Single-residue edits to a nanobody modelled against a Chthonobacter ubiquinol-cytochrome C chaperone family protein

An arginine contacted by all three CDR loops of the starting nanobody marks this largely helical site on a ubiquinol-cytochrome C chaperone family protein from Chthonobacter. All structures and changes in binding reported here were predicted by computation, and none was observed experimentally.

Target sequence: MILNLFGKRGPDPVADLYVAITAEARRPDYFARMGVPDTVEGRFELLMLMTGLVLARLNGAGGPHQDEARRLSEAFFDDMDRTLREIGVGDPSMPKKMKKIAGAFFGRTGAYQQALGSADQAALERALRRNIYEGTGDEAFEMIRSGGSAPPVSADDVAALSVHVRRIAAALSATPAEAIVAGPFAFPAPDLPSTDQTP

Starting nanobody: QVQLQESGGGLVQPGGSLRLSCAASGSISSARFVGWYRQAPGKQREPVAISYSERIIDYAEPVKGRFTISRDNAQNKVYLQMNSLKPEDTAVYYCWLEYRLGVSESWGQGTQVTVSS

This is the structural model for those sequences.
Amino acid sequence: MILNLFGKRGPDPVADLYVAITAEARRPDYFARMGVPDTVEGRFELLMLMTGLVLARLNGAGGPHQDEARRLSEAFFDDMDRTLREIGVGDPSMPKKMKKIAGAFFGRTGAYQQALGSADQAALERALRRNIYEGTGDEAFEMIRSGGSAPPVSADDVAALSVHVRRIAAALSATPAEAIVAGPFAFPAPDLPSTDQTP
Amino acid sequence: QVQLQESGGGLVQPGGSLRLSCAASGSISSARFVGWYRQAPGKQREPVAISYSERIIDYAEPVKGRFTISRDNAQNKVYLQMNSLKPEDTAVYYCWLEYRLGVSESWGQGTQVTVSS
Repeated sequence: MILNLFGKRGPDPVADLYVAITAEARRPDYFARMGVPDTVEGRFELLMLMTGLVLARLNGAGGPHQDEARRLSEAFFDDMDRTLREIGVGDPSMPKKMKKIAGAFFGRTGAYQQALGSADQAALERALRRNIYEGTGDEAFEMIRSGGSAPPVSADDVAALSVHVRRIAAALSATPAEAIVAGPFAFPAPDLPSTDQTP
Repeated sequence: QVQLQESGGGLVQPGGSLRLSCAASGSISSARFVGWYRQAPGKQREPVAISYSERIIDYAEPVKGRFTISRDNAQNKVYLQMNSLKPEDTAVYYCWLEYRLGVSESWGQGTQVTVSS
């Protein structure tokens, strides 16, 4: 730990980056206008998507940014550990549940990166539909799964999210890795028309 | 679970100002997000102002430049300063806190704001 002249810790830009990611993953437009299920599971899936996009960008930049990527994933797992404790998961159960979360996080991240790099433009829509809209019944979040029915999955909603995810990935690619961390990265606004599609 | 109580609503003329206050029954310092939503008659509840952090604050387009959200962690209060009020701002306004992924979130019971000449 390096202290400044007055013995205080300096800013933590990876922590600030994670805060920006959590803010993006909770913006109402994803739920109200792109149809992401507004459930704890849907919020969790969206948070994994957004964190994973940034993580993959930092890993790809290499050098010191791989340590920043490691620290970002640690911020995510610390956040999930605290989330599970808040809903009552005890110490004996925590290691198994955290292993499931890690598997889900890295698995989703890998799948989205493969889809983003694929010549098959529909691959991303299929991955988003499966993981975010249909839900995979991830065992890590069984204790927090809320009741209630999800609306039917709309192909237009999946397509809108897919377009926006590609815009985020492009913005990340176009931003120097130093600026992603130091800024922190400012997510682009979704390009959505004004709508009265609310029920 | 933290309980929320809004106050400061009422009847005001167009162009006027109101300051809404939201008192929490416990600490809000660990709340990840704080916000205000509103619901006009016959419409869905919609976000008005959400503070995701000290640096990241979203306002709905119709209220940008006119409304300001703030919080006082020491007094466990959240505020909404509403200036240049318009008839379109007439709604029930709800205070909202979220701690983590919404596994723990709280809503107030709402306070009526009516903007009418």

Numbering is sequential along each chain, without an antibody scheme. Each trial edited the current lead, initially the starting nanobody, and was compared with it.

(1) The edit p.Gly102Asp replaced a CDR3 glycine that only grazed target Val40 and Arg43. The variant ranked far lower and could not be placed reliably on the target. The loop may need glycine's flexibility or small size here.

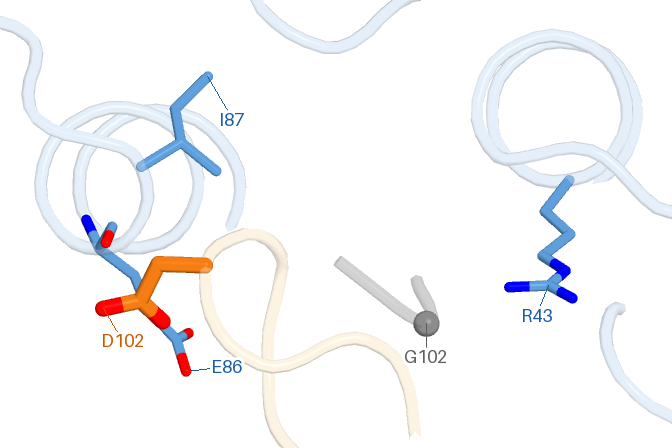
The p.Gly102Asp variant laid onto the earlier pose near target Arg43, Glu86 and Ile87, with the old residue gray, the new one orange and target residues blue. The close-ups each come from a single predicted structure, whose polar contacts are dashed; the description keeps to bonds found in a majority of the models.

(2) In CDR2, p.Ile56Ser changed a side chain that rested against target Ala20 and Ala23. The calculation strongly disfavored it. Serine made no persistent contact, and binder Val103 lost target Thr83. The helix face formed by these alanines probably needs a larger, nonpolar partner.

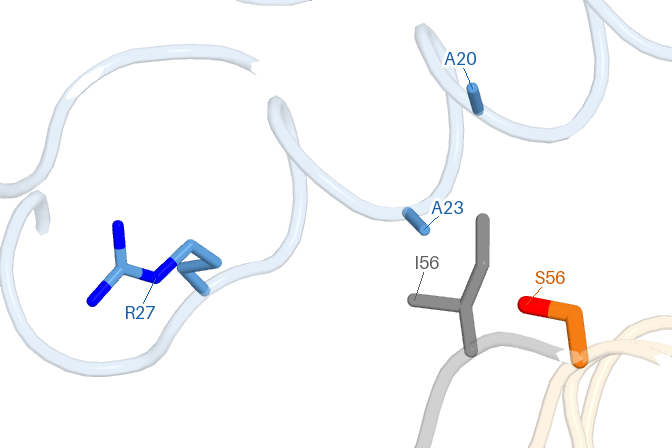
The edit p.Ile56Ser with target Ala20, Ala23 and Arg27.

(3) The edit p.Phe33Leu removed a CDR1 ring lying across target Thr22, Ala23 and Arg26. The result was a much poorer predicted binder, with no dependable docking arrangement. Leucine is also hydrophobic, which suggests that the ring's broad, flat shape mattered.

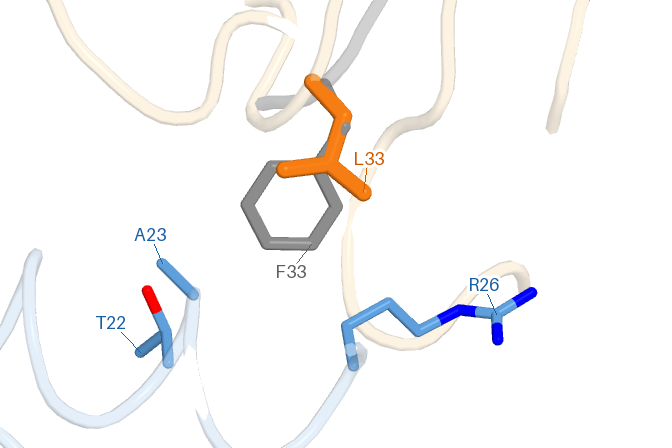
The edit p.Phe33Leu with target Thr22, Ala23 and Arg26.

(4) With p.Arg100Phe, a ring replaced a CDR3 arginine that formed a salt bridge to target Asp79 and lay against Thr83 and the like-charged Arg82. This variant scored far below the current lead, and its placement was uncertain. Phenylalanine may be ill suited to so polar a patch.

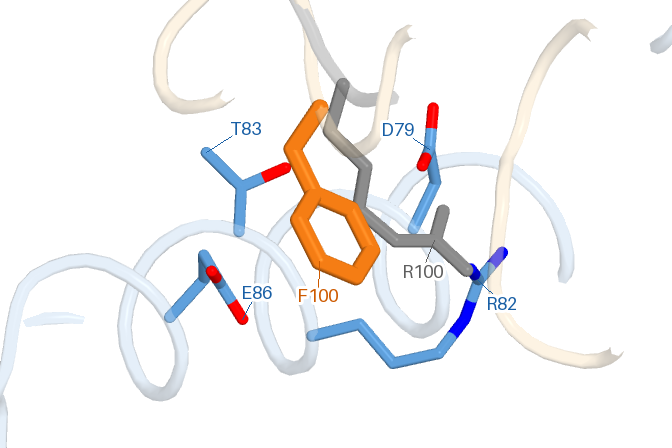
The edit p.Arg100Phe with target Asp79, Arg82, Thr83 and Glu86.

(5) The edit p.Arg100Lys put a different cation in place of the arginine paired with target Asp79. It was expected to hurt greatly. Lysine lay against target Arg82 and Glu86 without bridging to Asp79, and binder Leu101 lost target Met80. Positive charge alone was apparently insufficient, perhaps because the pairing needs arginine's reach and forked tip.

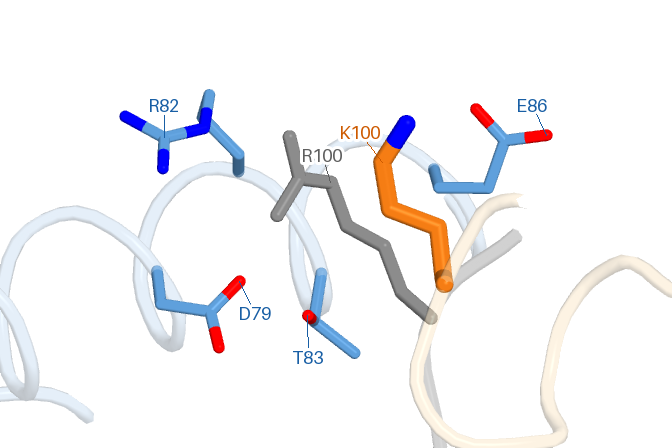
The edit p.Arg100Lys with target Asp79, Arg82, Thr83 and Glu86.

(6) In CDR3, p.Glu98Gly removed a glutamate that leaned on target Arg26 and formed a salt bridge with it. The design ranked much lower. Glycine had no lasting contact and the nanobody moved, with its Phe33 losing target Ala23 and its Tyr52 losing Arg26 and Arg27. The glutamate probably helped hold these rings in register.

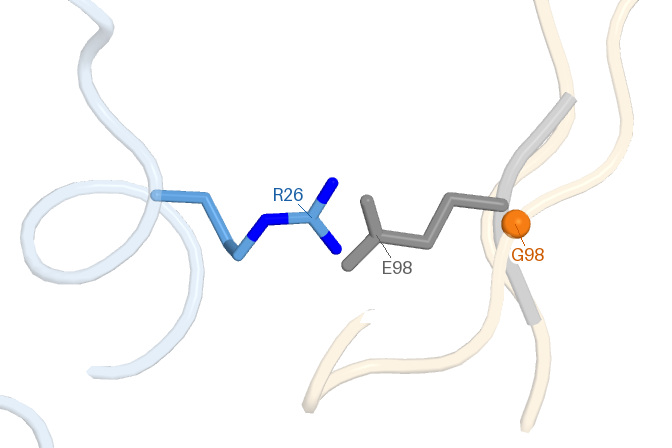
The edit p.Glu98Gly with target Arg26.

(7) The edit p.Tyr52Leu exchanged a CDR2 ring touching target Ala23, Arg26 and Arg27. The variant scored about level with the current lead and was not carried forward. The nanobody settled differently, with leucine against target Val19 and Ala23. Binder Tyr37 gained a hydrogen bond to target Asp38 and binder Ile50 reached Arg26, while binder Ile56 left Ala20 and Ala23. The gains may have offset the losses.

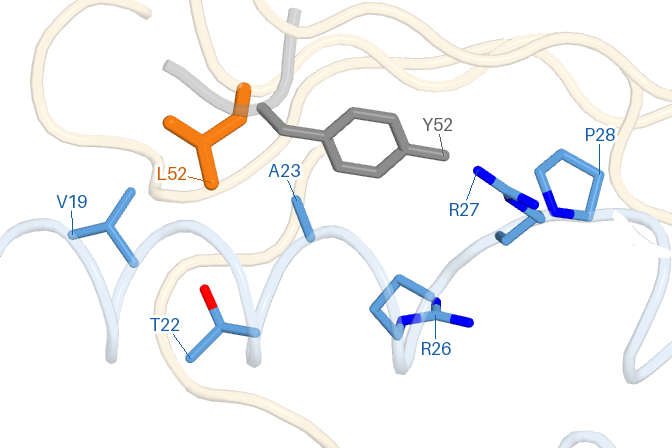
The edit p.Tyr52Leu with target Val19, Thr22, Ala23, Arg26, Arg27 and Pro28.

(8) In CDR1, p.Arg32Leu replaced an arginine that touched target Thr22 and formed a salt bridge with Asp79. It was heavily disfavored by the calculation, which found no reliable bound arrangement. Leucine cannot pair with a carboxylate, so loss of the bridge was a likely cause.

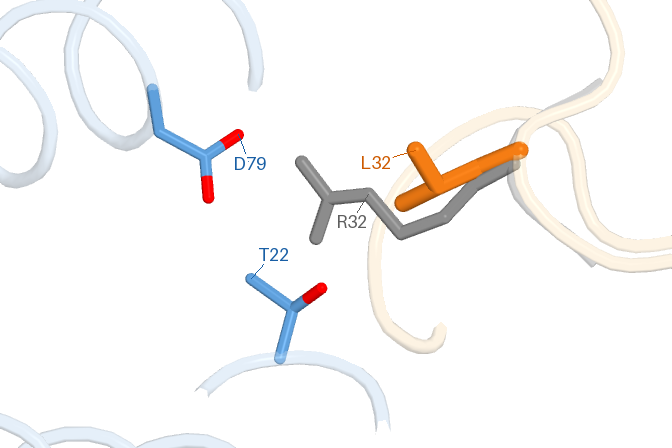
The p.Arg32Leu variant laid onto the earlier pose, with target Thr22 and Asp79.

(9) The edit p.Tyr99His altered a CDR3 ring that made only glancing contact with target Glu86. The variant was a poorer predicted binder. Histidine brushed Glu86 just as lightly, so the contacts did not explain the decline.

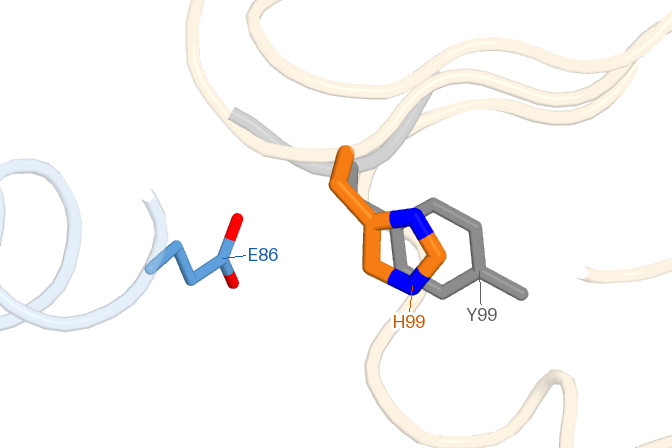
The edit p.Tyr99His with target Glu86.

(10) Through p.Glu98Gln, the glutamate paired with target Arg26 became an amide of similar size. The design scored far below the current lead and could not be docked with confidence. Since the length was preserved, the negative charge appeared to be important.

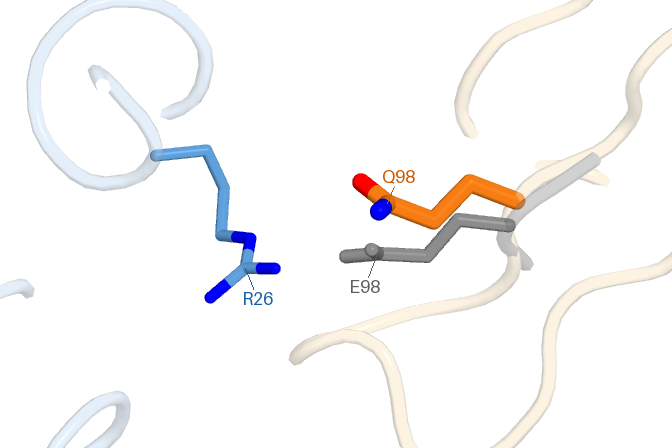
The edit p.Glu98Gln with target Arg26.

(11) The edit p.Arg100Asp reversed the charge of the residue contacting target Asp79, Arg82 and Thr83. It ranked lower, though by less than phenylalanine or lysine had. Aspartate lay against target Thr83 and the like-charged Glu86, binder Arg32 came close to target Arg82, and binder Leu101 stopped resting against target Arg43. Loss of arginine's pairing with Asp79 could account for all three declines, but the contacts did not explain why this one was mildest.

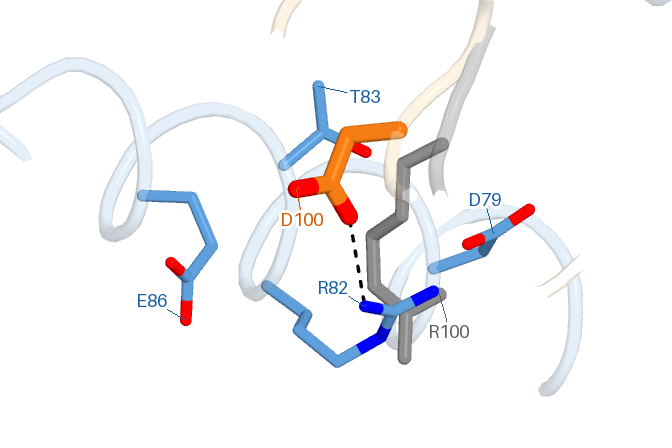
The edit p.Arg100Asp with target Asp79, Arg82, Thr83 and Glu86.

(12) With p.Tyr99Phe, the ring that skimmed target Glu86 lost its hydroxyl. The calculation favored the variant, which became the current lead. Contact with Glu86 stayed marginal and offered no explanation. Together with the histidine result, this suggested a preference for a less polar ring, possibly through an effect on the loop itself.

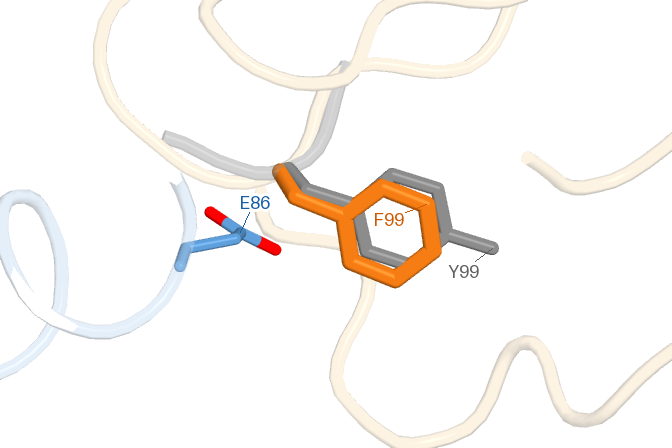
The edit p.Tyr99Phe with target Glu86.

(13) The edit p.Leu101Tyr enlarged a CDR3 residue that sat against target Arg43, Phe44 and Met80 and hydrogen-bonded to Arg43 through its backbone. The variant scored above the current lead and replaced it, retaining Phe99. Tyrosine contacted target Thr22, Ala25, Arg26, Arg43, Phe44 and Leu47, with hydrogen bonds to the backbones of Ala25 and Arg43. Binder Arg100 lost target Thr83 but gained a hydrogen bond to the Asp79 backbone, and the backbone of binder Gly102 bonded to target Arg43. The ring probably filled the space between helices more fully while satisfying backbone polar groups.

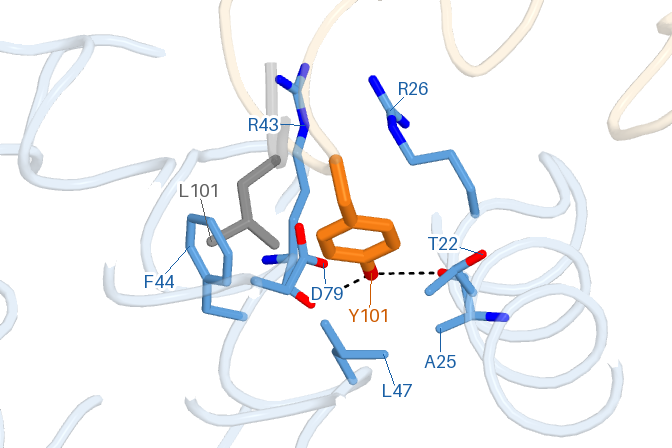
The edit p.Leu101Tyr with target Thr22, Ala25, Arg26, Arg43, Phe44, Leu47 and Asp79.

(14) In CDR2, p.Ser53Tyr enlarged a serine that scarcely reached target Val19. The edit was expected to hurt and was not kept. Tyrosine found no consistent partner, while binder Tyr52 lost target Arg26 and Arg27, and binder Ile56 lost Ala20. The extra bulk may have displaced the loop.

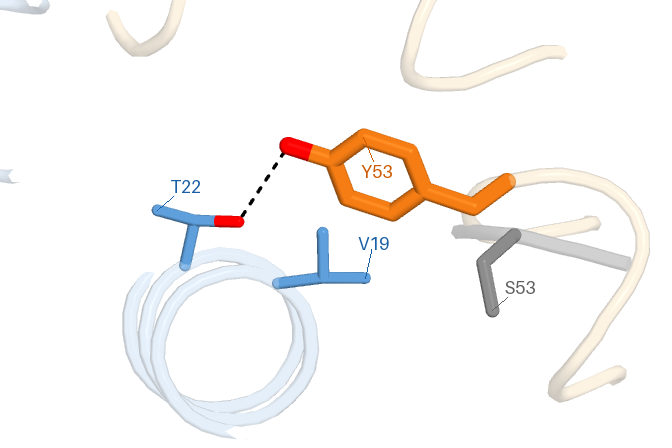
The edit p.Ser53Tyr with target Val19 and Thr22.

(15) The edit p.Glu98Asp shortened the acid that lay along target Arg26 and paired with it. The variant ranked far lower. The salt bridge survived, but the accompanying packing did not. Binder Tyr101 lost target Ala25, and binder Arg100 lost its bond to the Asp79 backbone, although they gained contacts with target Arg43 and Thr83, respectively. With the glycine and glutamine results, this implied that both charge and length were needed.

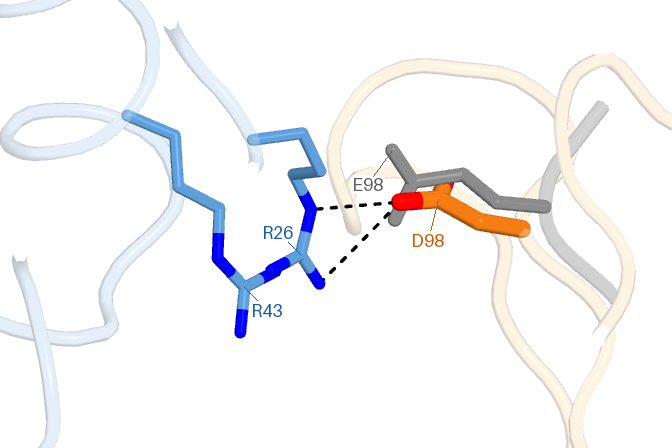
The edit p.Glu98Asp with target Arg26 and Arg43.

The best design overall carried p.Tyr99Phe + p.Leu101Tyr. It ranked far above the starting nanobody, and its interface was predicted with confidence.

Final nanobody: QVQLQESGGGLVQPGGSLRLSCAASGSISSARFVGWYRQAPGKQREPVAISYSERIIDYAEPVKGRFTISRDNAQNKVYLQMNSLKPEDTAVYYCWLEFRYGVSESWGQGTQVTVSS

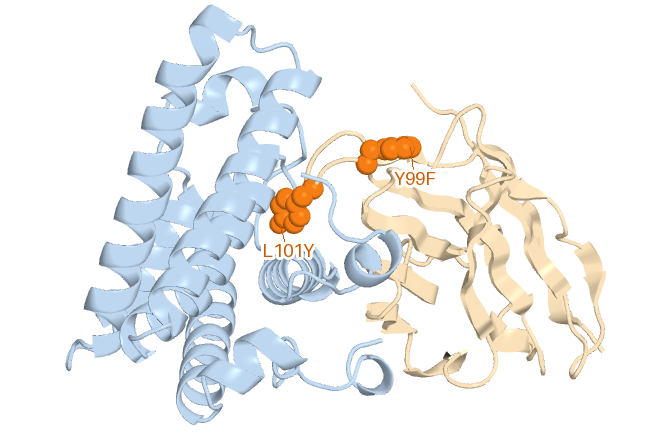
The final complex, with the target pale blue, the binder pale orange and the side chains changed by p.Tyr99Phe + p.Leu101Tyr as orange spheres.

The predictions favored a binder that surrounded target Arg26 with a glutamate at position 98 and aromatic rings at 33 and 101. Tyrosine suited 101, where it could reach target Phe44 and Leu47 and bond to the backbone between helices. Target Asp79 was best met by arginines at binder positions 32 and 100, and target Ala20 and Ala23 by a nonpolar side chain such as isoleucine at 56. Phenylalanine was preferred at binder position 99, while 52 accepted tyrosine or, with a changed pose, leucine. The final model also paired binder Arg55, Asp58 and Glu105 with target Asp16, Arg27 and Arg26/Arg43, respectively, although no trial tested those binder positions.

The calculations argued against shrinking binder residues 33 or 56, introducing bulk at 53, placing aspartate at 102 or histidine at 99, and removing the charge at 32 or 98. Even the charge-preserving edits p.Glu98Asp and p.Arg100Lys were strongly disfavored, suggesting that this site selects for side-chain length and shape as well as charge.